User: A methionine on one helix of my target, a bacterial SCP2 sterol-binding domain-containing protein, lies among the side chains of a designed nanobody. What surrounds it?
Target: MSTPKDIFETRIANKTANADLQKKINAVFRFDLSGPQGGTWIVDFKPGTAGVRQAPEQAQCTVGLTDTDFLAMLDGQMDPTRAFMSGKIKVTGEMMLAMKLGQLFQ
Starting nanobody: QVQLQESGGGLVQAGGSLRLSCAGSGRTKKLFMFAWFRQAPGKEREFVSSIESEHPEKVYRDSVKGRFTIARDNAANAVYLQMNSLKPEDTAVYYCAARGPSWLAIYWGQGTQVTVSS

Computed backbone of the complex, before any changes:
């Protein structure tokens, strides 16, 4: 069973290495996950610095949610837009960047 | 495409009431949720309340439960936020948002100012 750490360090890290996604997203996200398997991850889609880091850095868009809700979205059990519109996830900073997050949950 | 227009904002004394309206135009029959967000000066935009289109599930931010009521008028293609027992900390620009059939279909209004004086 995959953990958020496993997913950030494998599946999401692979996506940050994709040059087409870097061009399309071209932004830095911060994920603040609460819960027993939580933590803070930086997901960097900027060309030249792309990658995933577990660090408390500032980002253009910060997404806050529980570890279990994060996993539910990855499994397709939770629509990210509905989650945002119902207050289950908190998005701060440049909110229009949150619309690009669907690329992570495919 | 969908266009949202908020109204009903203004200046009110603490303890007072306001009713915000959000009218949708365009392809509104494919909207599945409406929500209200607010943003105070120097603060981040935050969720206030939401209502589902097909199921009458209503969600409220904890700090407004019991004071704010969201309602939808499907015939008028509109959503309302009744705000009672207003407090100075409710001062913000209030934004209406609507969700279409996909996660890319979030529509935002221009916002309406609510100012609650002590």
């Amino acid at each position: 069973m995959s953990t958020p750490k496993d997913i950030f360090e494998t599946r999401i890290a692979n996506k940050t290495a994709n040059a087409d996604l870097q061009k399309k997203i071209n932004a830095v996200f911060r994920f603040d996950l609460s819960g027993p398997q939580g933590g803070t991850w930086i997901v960097d889609f900027k060309p030249g610095t792309a990658g995933v880091r577990q660090a408390p850095e500032q980002a253009q868009c910060t997404v806050g949610l529980t570890d279990t809700d994060f996993l539910a979205m990855l499994d397709g059990q939770m629509d990210p837009t509905r989650a945002f519109m119902s207050g289950k996830i908190k998005v701060t900073g440049e909110m229009m960047l949150a619309m690009k997050l669907g690329q992570l949950f495919q | 495409q969908v266009q949202l227009q908020e109204s009903g904002g203004g200046l009110v004394q603490a303890g007072g009431s306001l009713r915000l309206s959000c009218a949708g135009s365009g392809r509104t029959k494919k909207l599945f949720m409406f929500a209200w967000f607010r943003q105070a000066p120097g603060k981040e935009r935050e969720f206030v309340s939401s209502i589902e289109s097909e199921h009458p599930e209503k969600v409220y931010r904890d700090s407004v439960k019991g004071r704010f009521t969201i309602a939808r008028d499907n015939a008028a293609n509109a959503v309302y936020l009744q705000m009672n027992s207003l407090k100075p900390e409710d001062t913000a620009v209030y934004y209406c948002a609507a969700r279409g059939p996909s996660w890319l279909a979030i529509y935002w209004g221009q916002g309406t100012q609510v100012t609650v004086s002590s």

Model: That is the target's M85, contacted by the binder's M33, A35, F37, F47 and A97. Nearby, target F84 meets binder F37, I106 and W108, and target R82 pairs with binder E52. Numbering runs sequentially along each chain, not by an antibody scheme. Every structure and outcome here is computed, not measured.

User: Does the replacement S50Q in CDR2 make the nanobody a weaker binder?

Model: Yes, a much weaker one is predicted. S50 only grazes target M85 and S86, and with glutamine no reliable pose emerges. The longer side chain may not fit there.

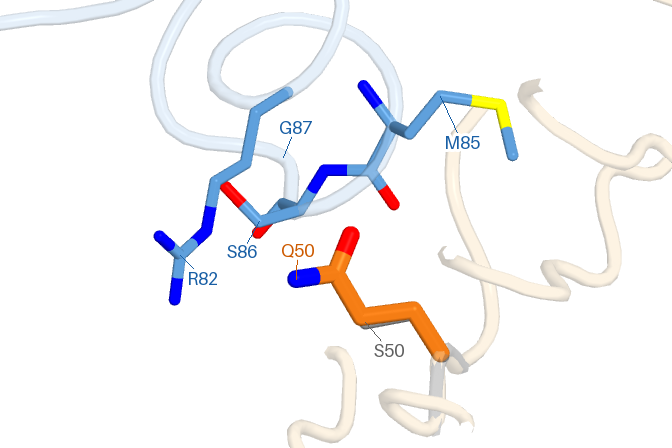
S50Q overlaid on the earlier pose near target R82, M85, S86 and G87, with the old side chain gray, the new one orange and target residues blue. Only one of the repeated predictions is pictured each time, with dashes for its possible hydrogen bonds; the text follows the consensus of the predictions, so the two can differ.

User: Would one expect S50Y to bind less well than the current lead, the starting design?

Model: Yes, weaker binding is expected. Tyrosine keeps a hydroxyl but adds a ring beside target M85 and S86. The pose is uncertain, so crowding is only an inference.

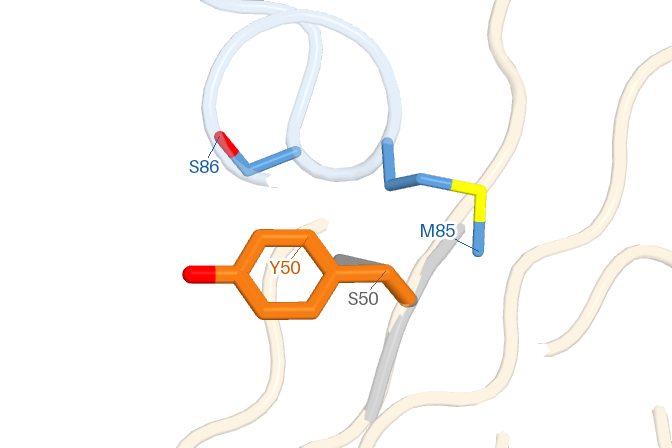
S50Y overlaid on the earlier pose, beside target M85 and S86.

User: How does E52Y, also in CDR2, compare with the current lead?

Model: Its predicted affinity falls far short. E52 forms a salt bridge with target R82, which neutral tyrosine cannot do. No dependable pose remains, plausibly because that pairing helps position the binder.

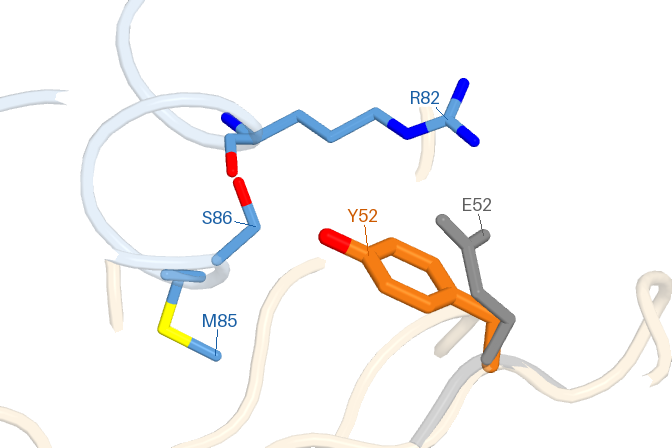
E52Y overlaid on the earlier pose, near target R82, M85 and S86.

User: Characterise the outcome of A35L in CDR1.

Model: Severely impaired binding is predicted. The methyl group of A35 rests against target M85, and the leucine variant has no convincing pose. Leucine is hydrophobic too, but probably needs room that the methionine already occupies.

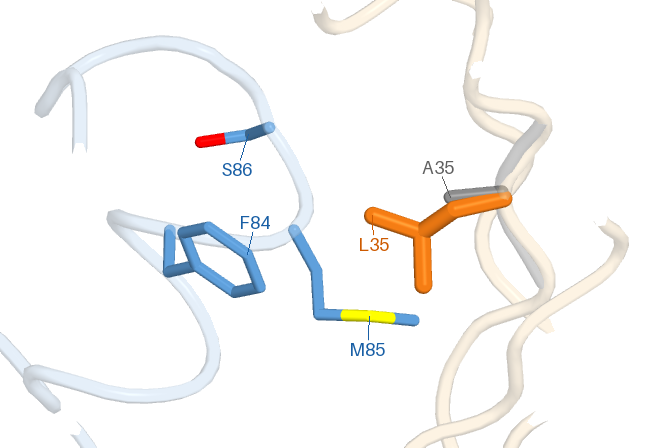
A35L overlaid on the earlier pose, near target F84, M85 and S86.

User: Does A35G reduce binding?

Model: No, predicted binding holds. Glycine hardly reaches target M85, but binder S50 gains a hydrogen bond to that residue's backbone, and binder L104 settles against target T81. These may offset the lost methyl. With no clear gain, A35 stays.

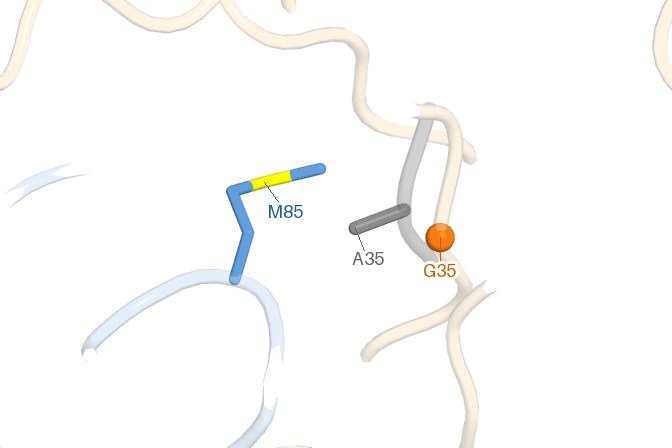
A35G beside target M85.

User: Is the binder any weaker with L104W in CDR3?

Model: It is predicted to be stronger, in fact, and this becomes the current lead. Leucine only brushes target T81 and M99. Tryptophan packs against T81, F84, V91, A98 and M99, with a backbone hydrogen bond to T81 and another bond to the backbone of M95. Binder W103 trades its hydrogen bond to T81 for one to the backbone of target M99, and binder R45 loses touch with M95. The large indole appears to fill a hydrophobic patch that leucine leaves mostly unused.

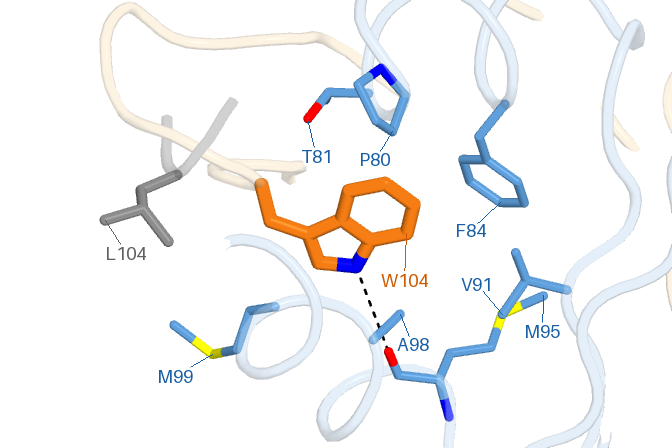
L104W among target P80, T81, F84, V91, M95, A98 and M99.

User: With W104 in place, would one anticipate poorer binding from S50L?

Model: Yes, far poorer binding is anticipated. Serine's light contact with target M85 and S86 gives way to an unsettled pose. Hydrophobic bulk seems no more welcome here than polar bulk.

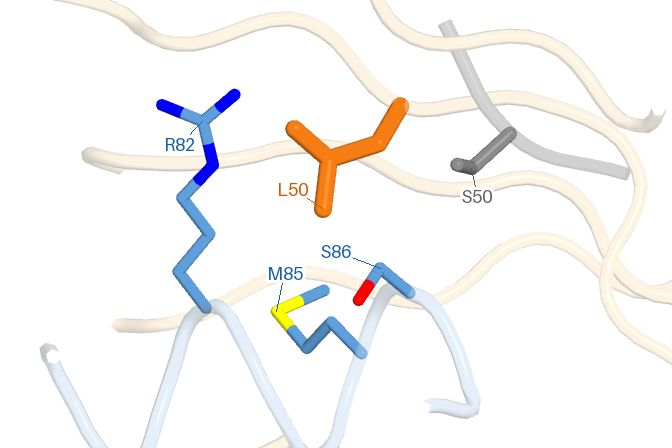
S50L near target R82, M85 and S86.

User: Where does I106F in CDR3 stand against the current lead?

Model: Well below it in predicted affinity. I106 nestles against target T81, F84 and M85, whereas phenylalanine yields no trustworthy pose. A rigid, flat ring may not fit a space that suits branched isoleucine.

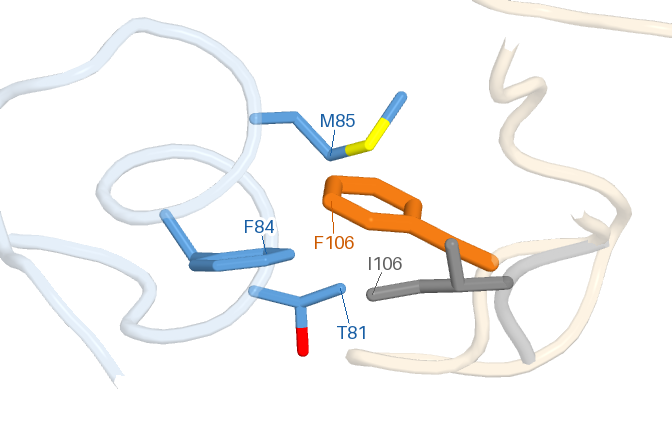
I106F overlaid on the earlier pose, near target T81, F84 and M85.

User: Describe the effect of E52F.

Model: Computed binding is heavily impaired. Phenylalanine still lies against target R82, and binder R45 regains contact with M95, but the salt bridge is gone. A ring against the arginine appears a poor substitute for an opposite charge.

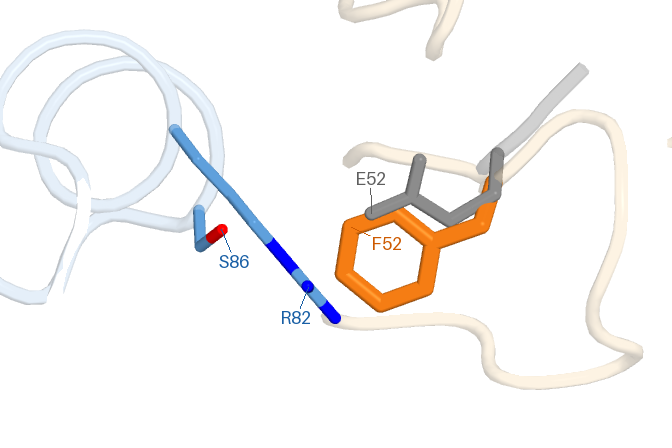
E52F near target R82 and S86.

User: Does S50E lower binding?

Model: Yes, sharply, according to the prediction. Where serine sits lightly by target M85 and S86, glutamate leaves no credible pose. Neutral replacements also fare badly, so size is a likelier common cause than charge.

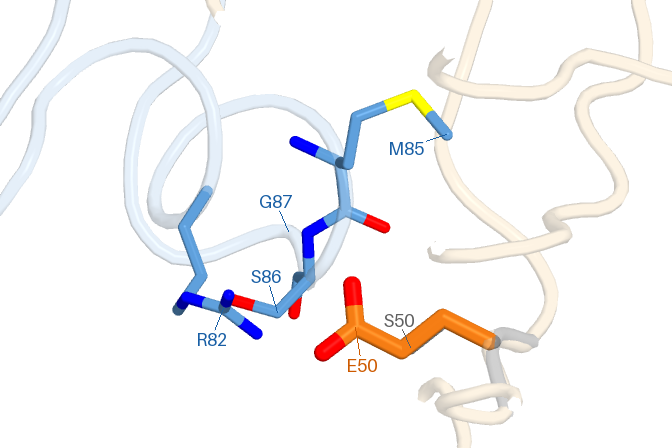
S50E overlaid on the earlier pose, near target R82, M85, S86 and G87.

User: Does W103Y in CDR3 make for a weaker binder?

Model: Yes, a weaker one in the model. W103 contacts target P80, M99 and G102 and hydrogen-bonds to the M99 backbone. Tyrosine keeps P80 and G102 but lets go of M99, and binder W104 loses target F84. Small gains at binder R45 and S50 do not appear to compensate, so the indole's size and NH group probably matter.

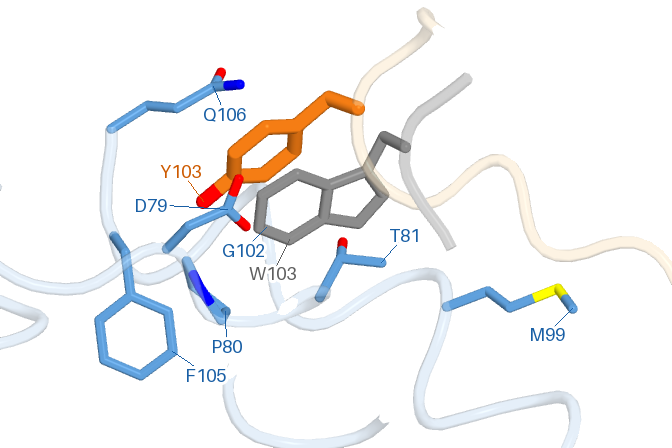
W103Y near target D79, P80, T81, M99, G102, F105 and Q106.

User: Should A97G in CDR3 bind less well than the current lead?

Model: Yes, much weaker binding is expected. Alanine presses against target M85, while glycine scarcely meets it. Losing the methyl may leave a gap or loosen the base of the loop. The contacts alone do not explain why position 35 tolerates the same replacement.

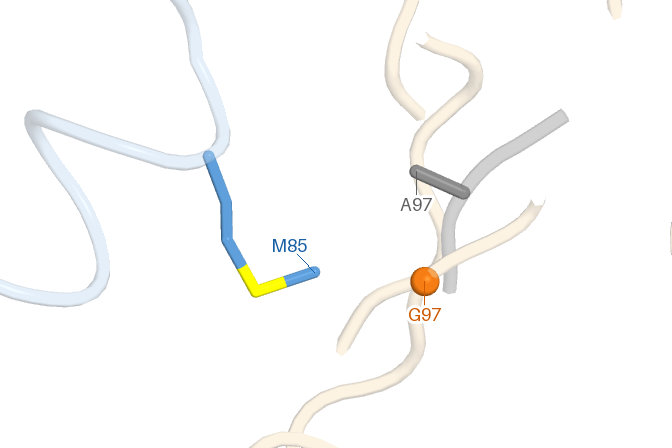
A97G beside target M85.

User: How does F34Y in CDR1 compare?

Model: It closely matches the current lead in predicted affinity. Either ring makes only glancing contact with target M85, so the hydroxyl seems to add nothing at the interface. F34 stays.

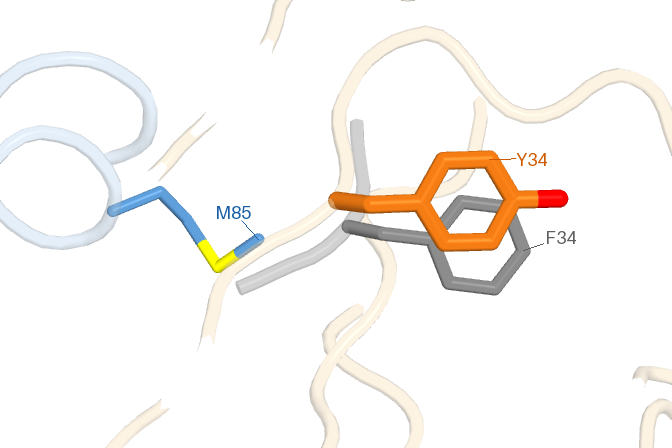
F34Y near target M85.

User: Characterise E52Y again, now alongside W104.

Model: Binding is again predicted to be greatly impaired. The salt bridge to target R82 is removed and no reliable pose is found. Better packing in CDR3 apparently cannot make up for it.

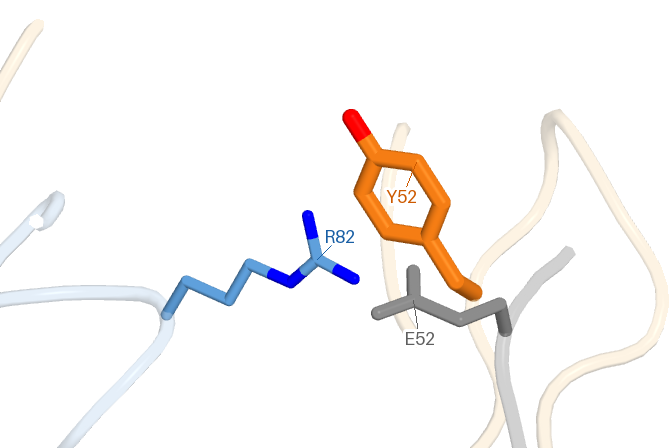
E52Y near target R82.

User: Does R99A in the binder's CDR3 reduce binding?

Model: No, it increases predicted binding, and this step gives the new current lead. The arginine forms a salt bridge with target D79 and lies against T81 and M85, but it also brings a positive charge close to target R82. Alanine keeps only the M85 contact. Meanwhile binder F32 gains contact with R82, S50 hydrogen-bonds to the M85 backbone, and I106 loses M85. Relief from repulsion or crowding plausibly outweighs the lost salt bridge.

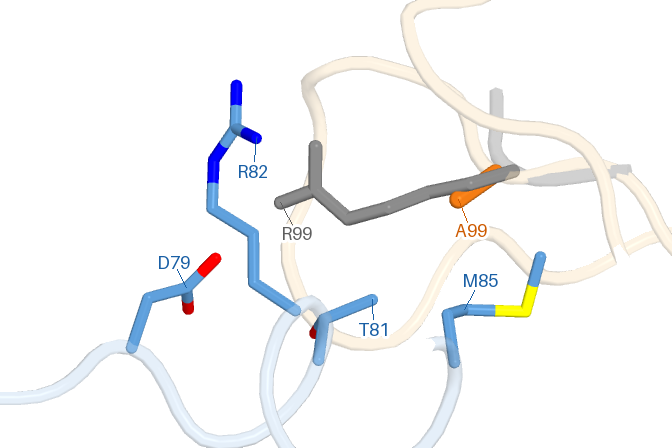
R99A near target D79, T81, R82 and M85.

User: With W104 and A99 both carried forward, is W104F a weaker binder?

Model: Yes, it is predicted to be weaker. Phenylalanine keeps target P80, T81, F84, A98 and M99 and the backbone hydrogen bond to T81, but no longer reaches V91. Although binder I106 regains M85, the smaller ring seems to fill the patch less completely.

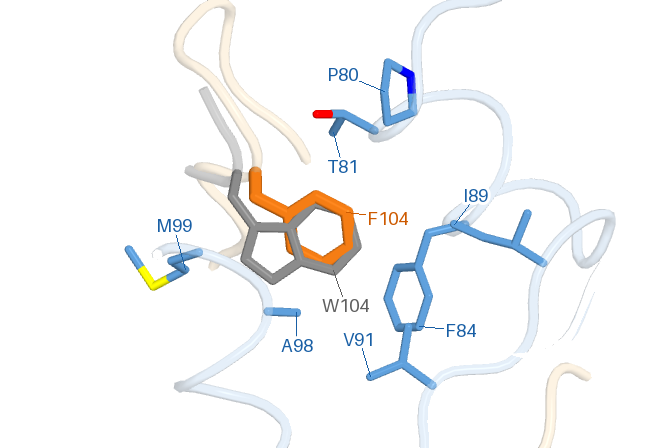
W104F among target P80, T81, F84, I89, V91, A98 and M99.

User: Would one anticipate a loss from F32I in CDR1?

Model: No, comparable binding is anticipated. Both side chains lean on target R82, which suggests this contact needs no aromatic ring. The current lead keeps F32.

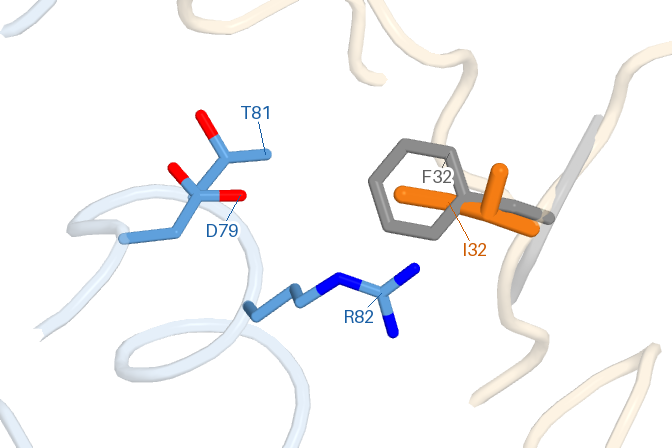
F32I near target D79, T81 and R82.

User: How does F34M measure up to the current lead?

Model: The two are about level in computed affinity. Methionine, like phenylalanine, only skims target M85. Binder F37 picks up contact with M85 without evident benefit, and F34 remains.

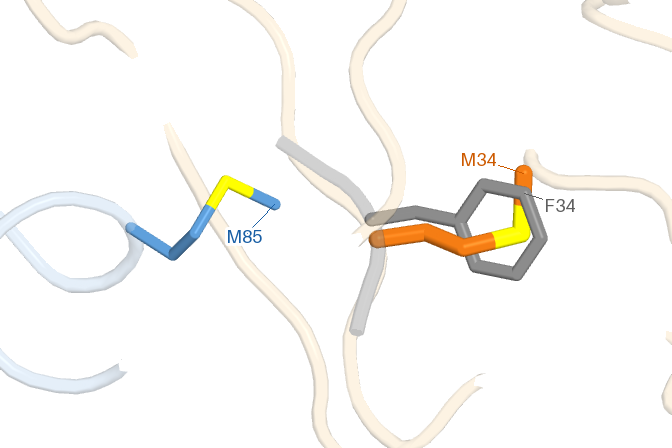
F34M near target M85.

User: Describe the outcome of S53F in CDR2.

Model: Predicted binding is essentially unchanged. Neither serine nor phenylalanine makes lasting contact with the target, which probably explains why the bulk is tolerated. Binder I106 touches target M85 again, but the replacement is not kept.

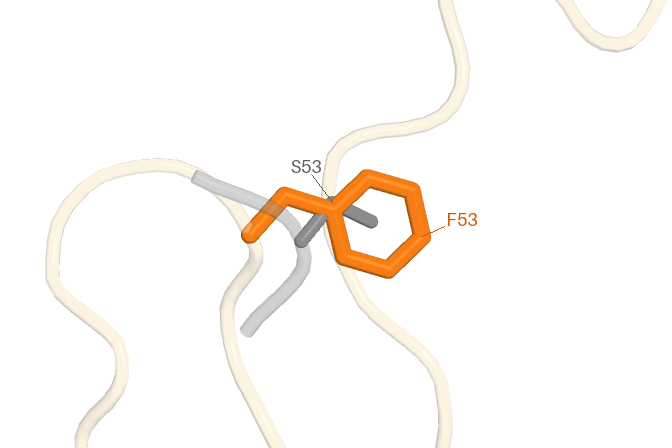
S53F, with no target residue close enough to be drawn.

User: Which design comes out best overall?

Model: The one carrying L104W and R99A. It is predicted to bind far better than the starting nanobody, with a confidently modelled interface.
Final nanobody: QVQLQESGGGLVQAGGSLRLSCAGSGRTKKLFMFAWFRQAPGKEREFVSSIESEHPEKVYRDSVKGRFTIARDNAANAVYLQMNSLKPEDTAVYYCAAAGPSWWAIYWGQGTQVTVSS

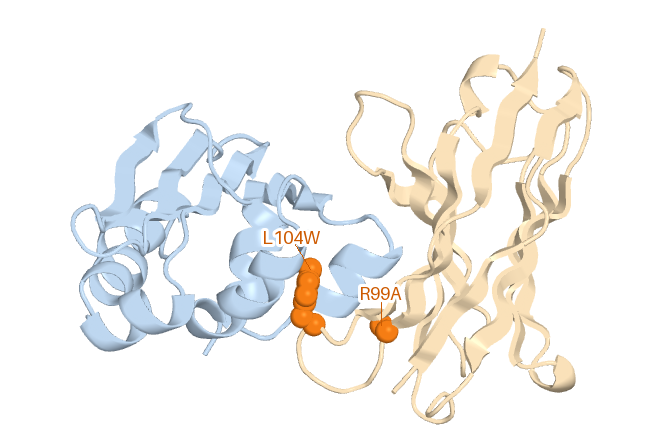
The whole final complex, with the target pale blue, the binder pale orange and the side chains that differ from the start as orange spheres.

User: What does this target want from a binder?

Model: The predictions favor a close fit around target M85, built from small binder residues: serine at 50, alanine at 97 and 99, and alanine or glycine at 35. Binder M33, F37, F47 and W108 supply further packing around target F84 and M85, though no step tests them.

They also favor large aromatics in CDR3. Binder W104 covers the patch formed by target P80, T81, F84, V91, A98 and M99, while W103 lies along target M99, L101, G102 and F105 and bonds to the M99 backbone. Isoleucine suits binder position 106, against target T81 and F84. For target R82, the favored partner is the negative charge of binder E52.

In the binder, the predictions argue against bulk at 35 or 50, aromatic rings at 52 or 106, glycine at 97, smaller rings at 103 or 104, and arginine at 99, close to the target's own R82. Positions 32, 34 and 53 tolerate the replacements tried, with no predicted gain.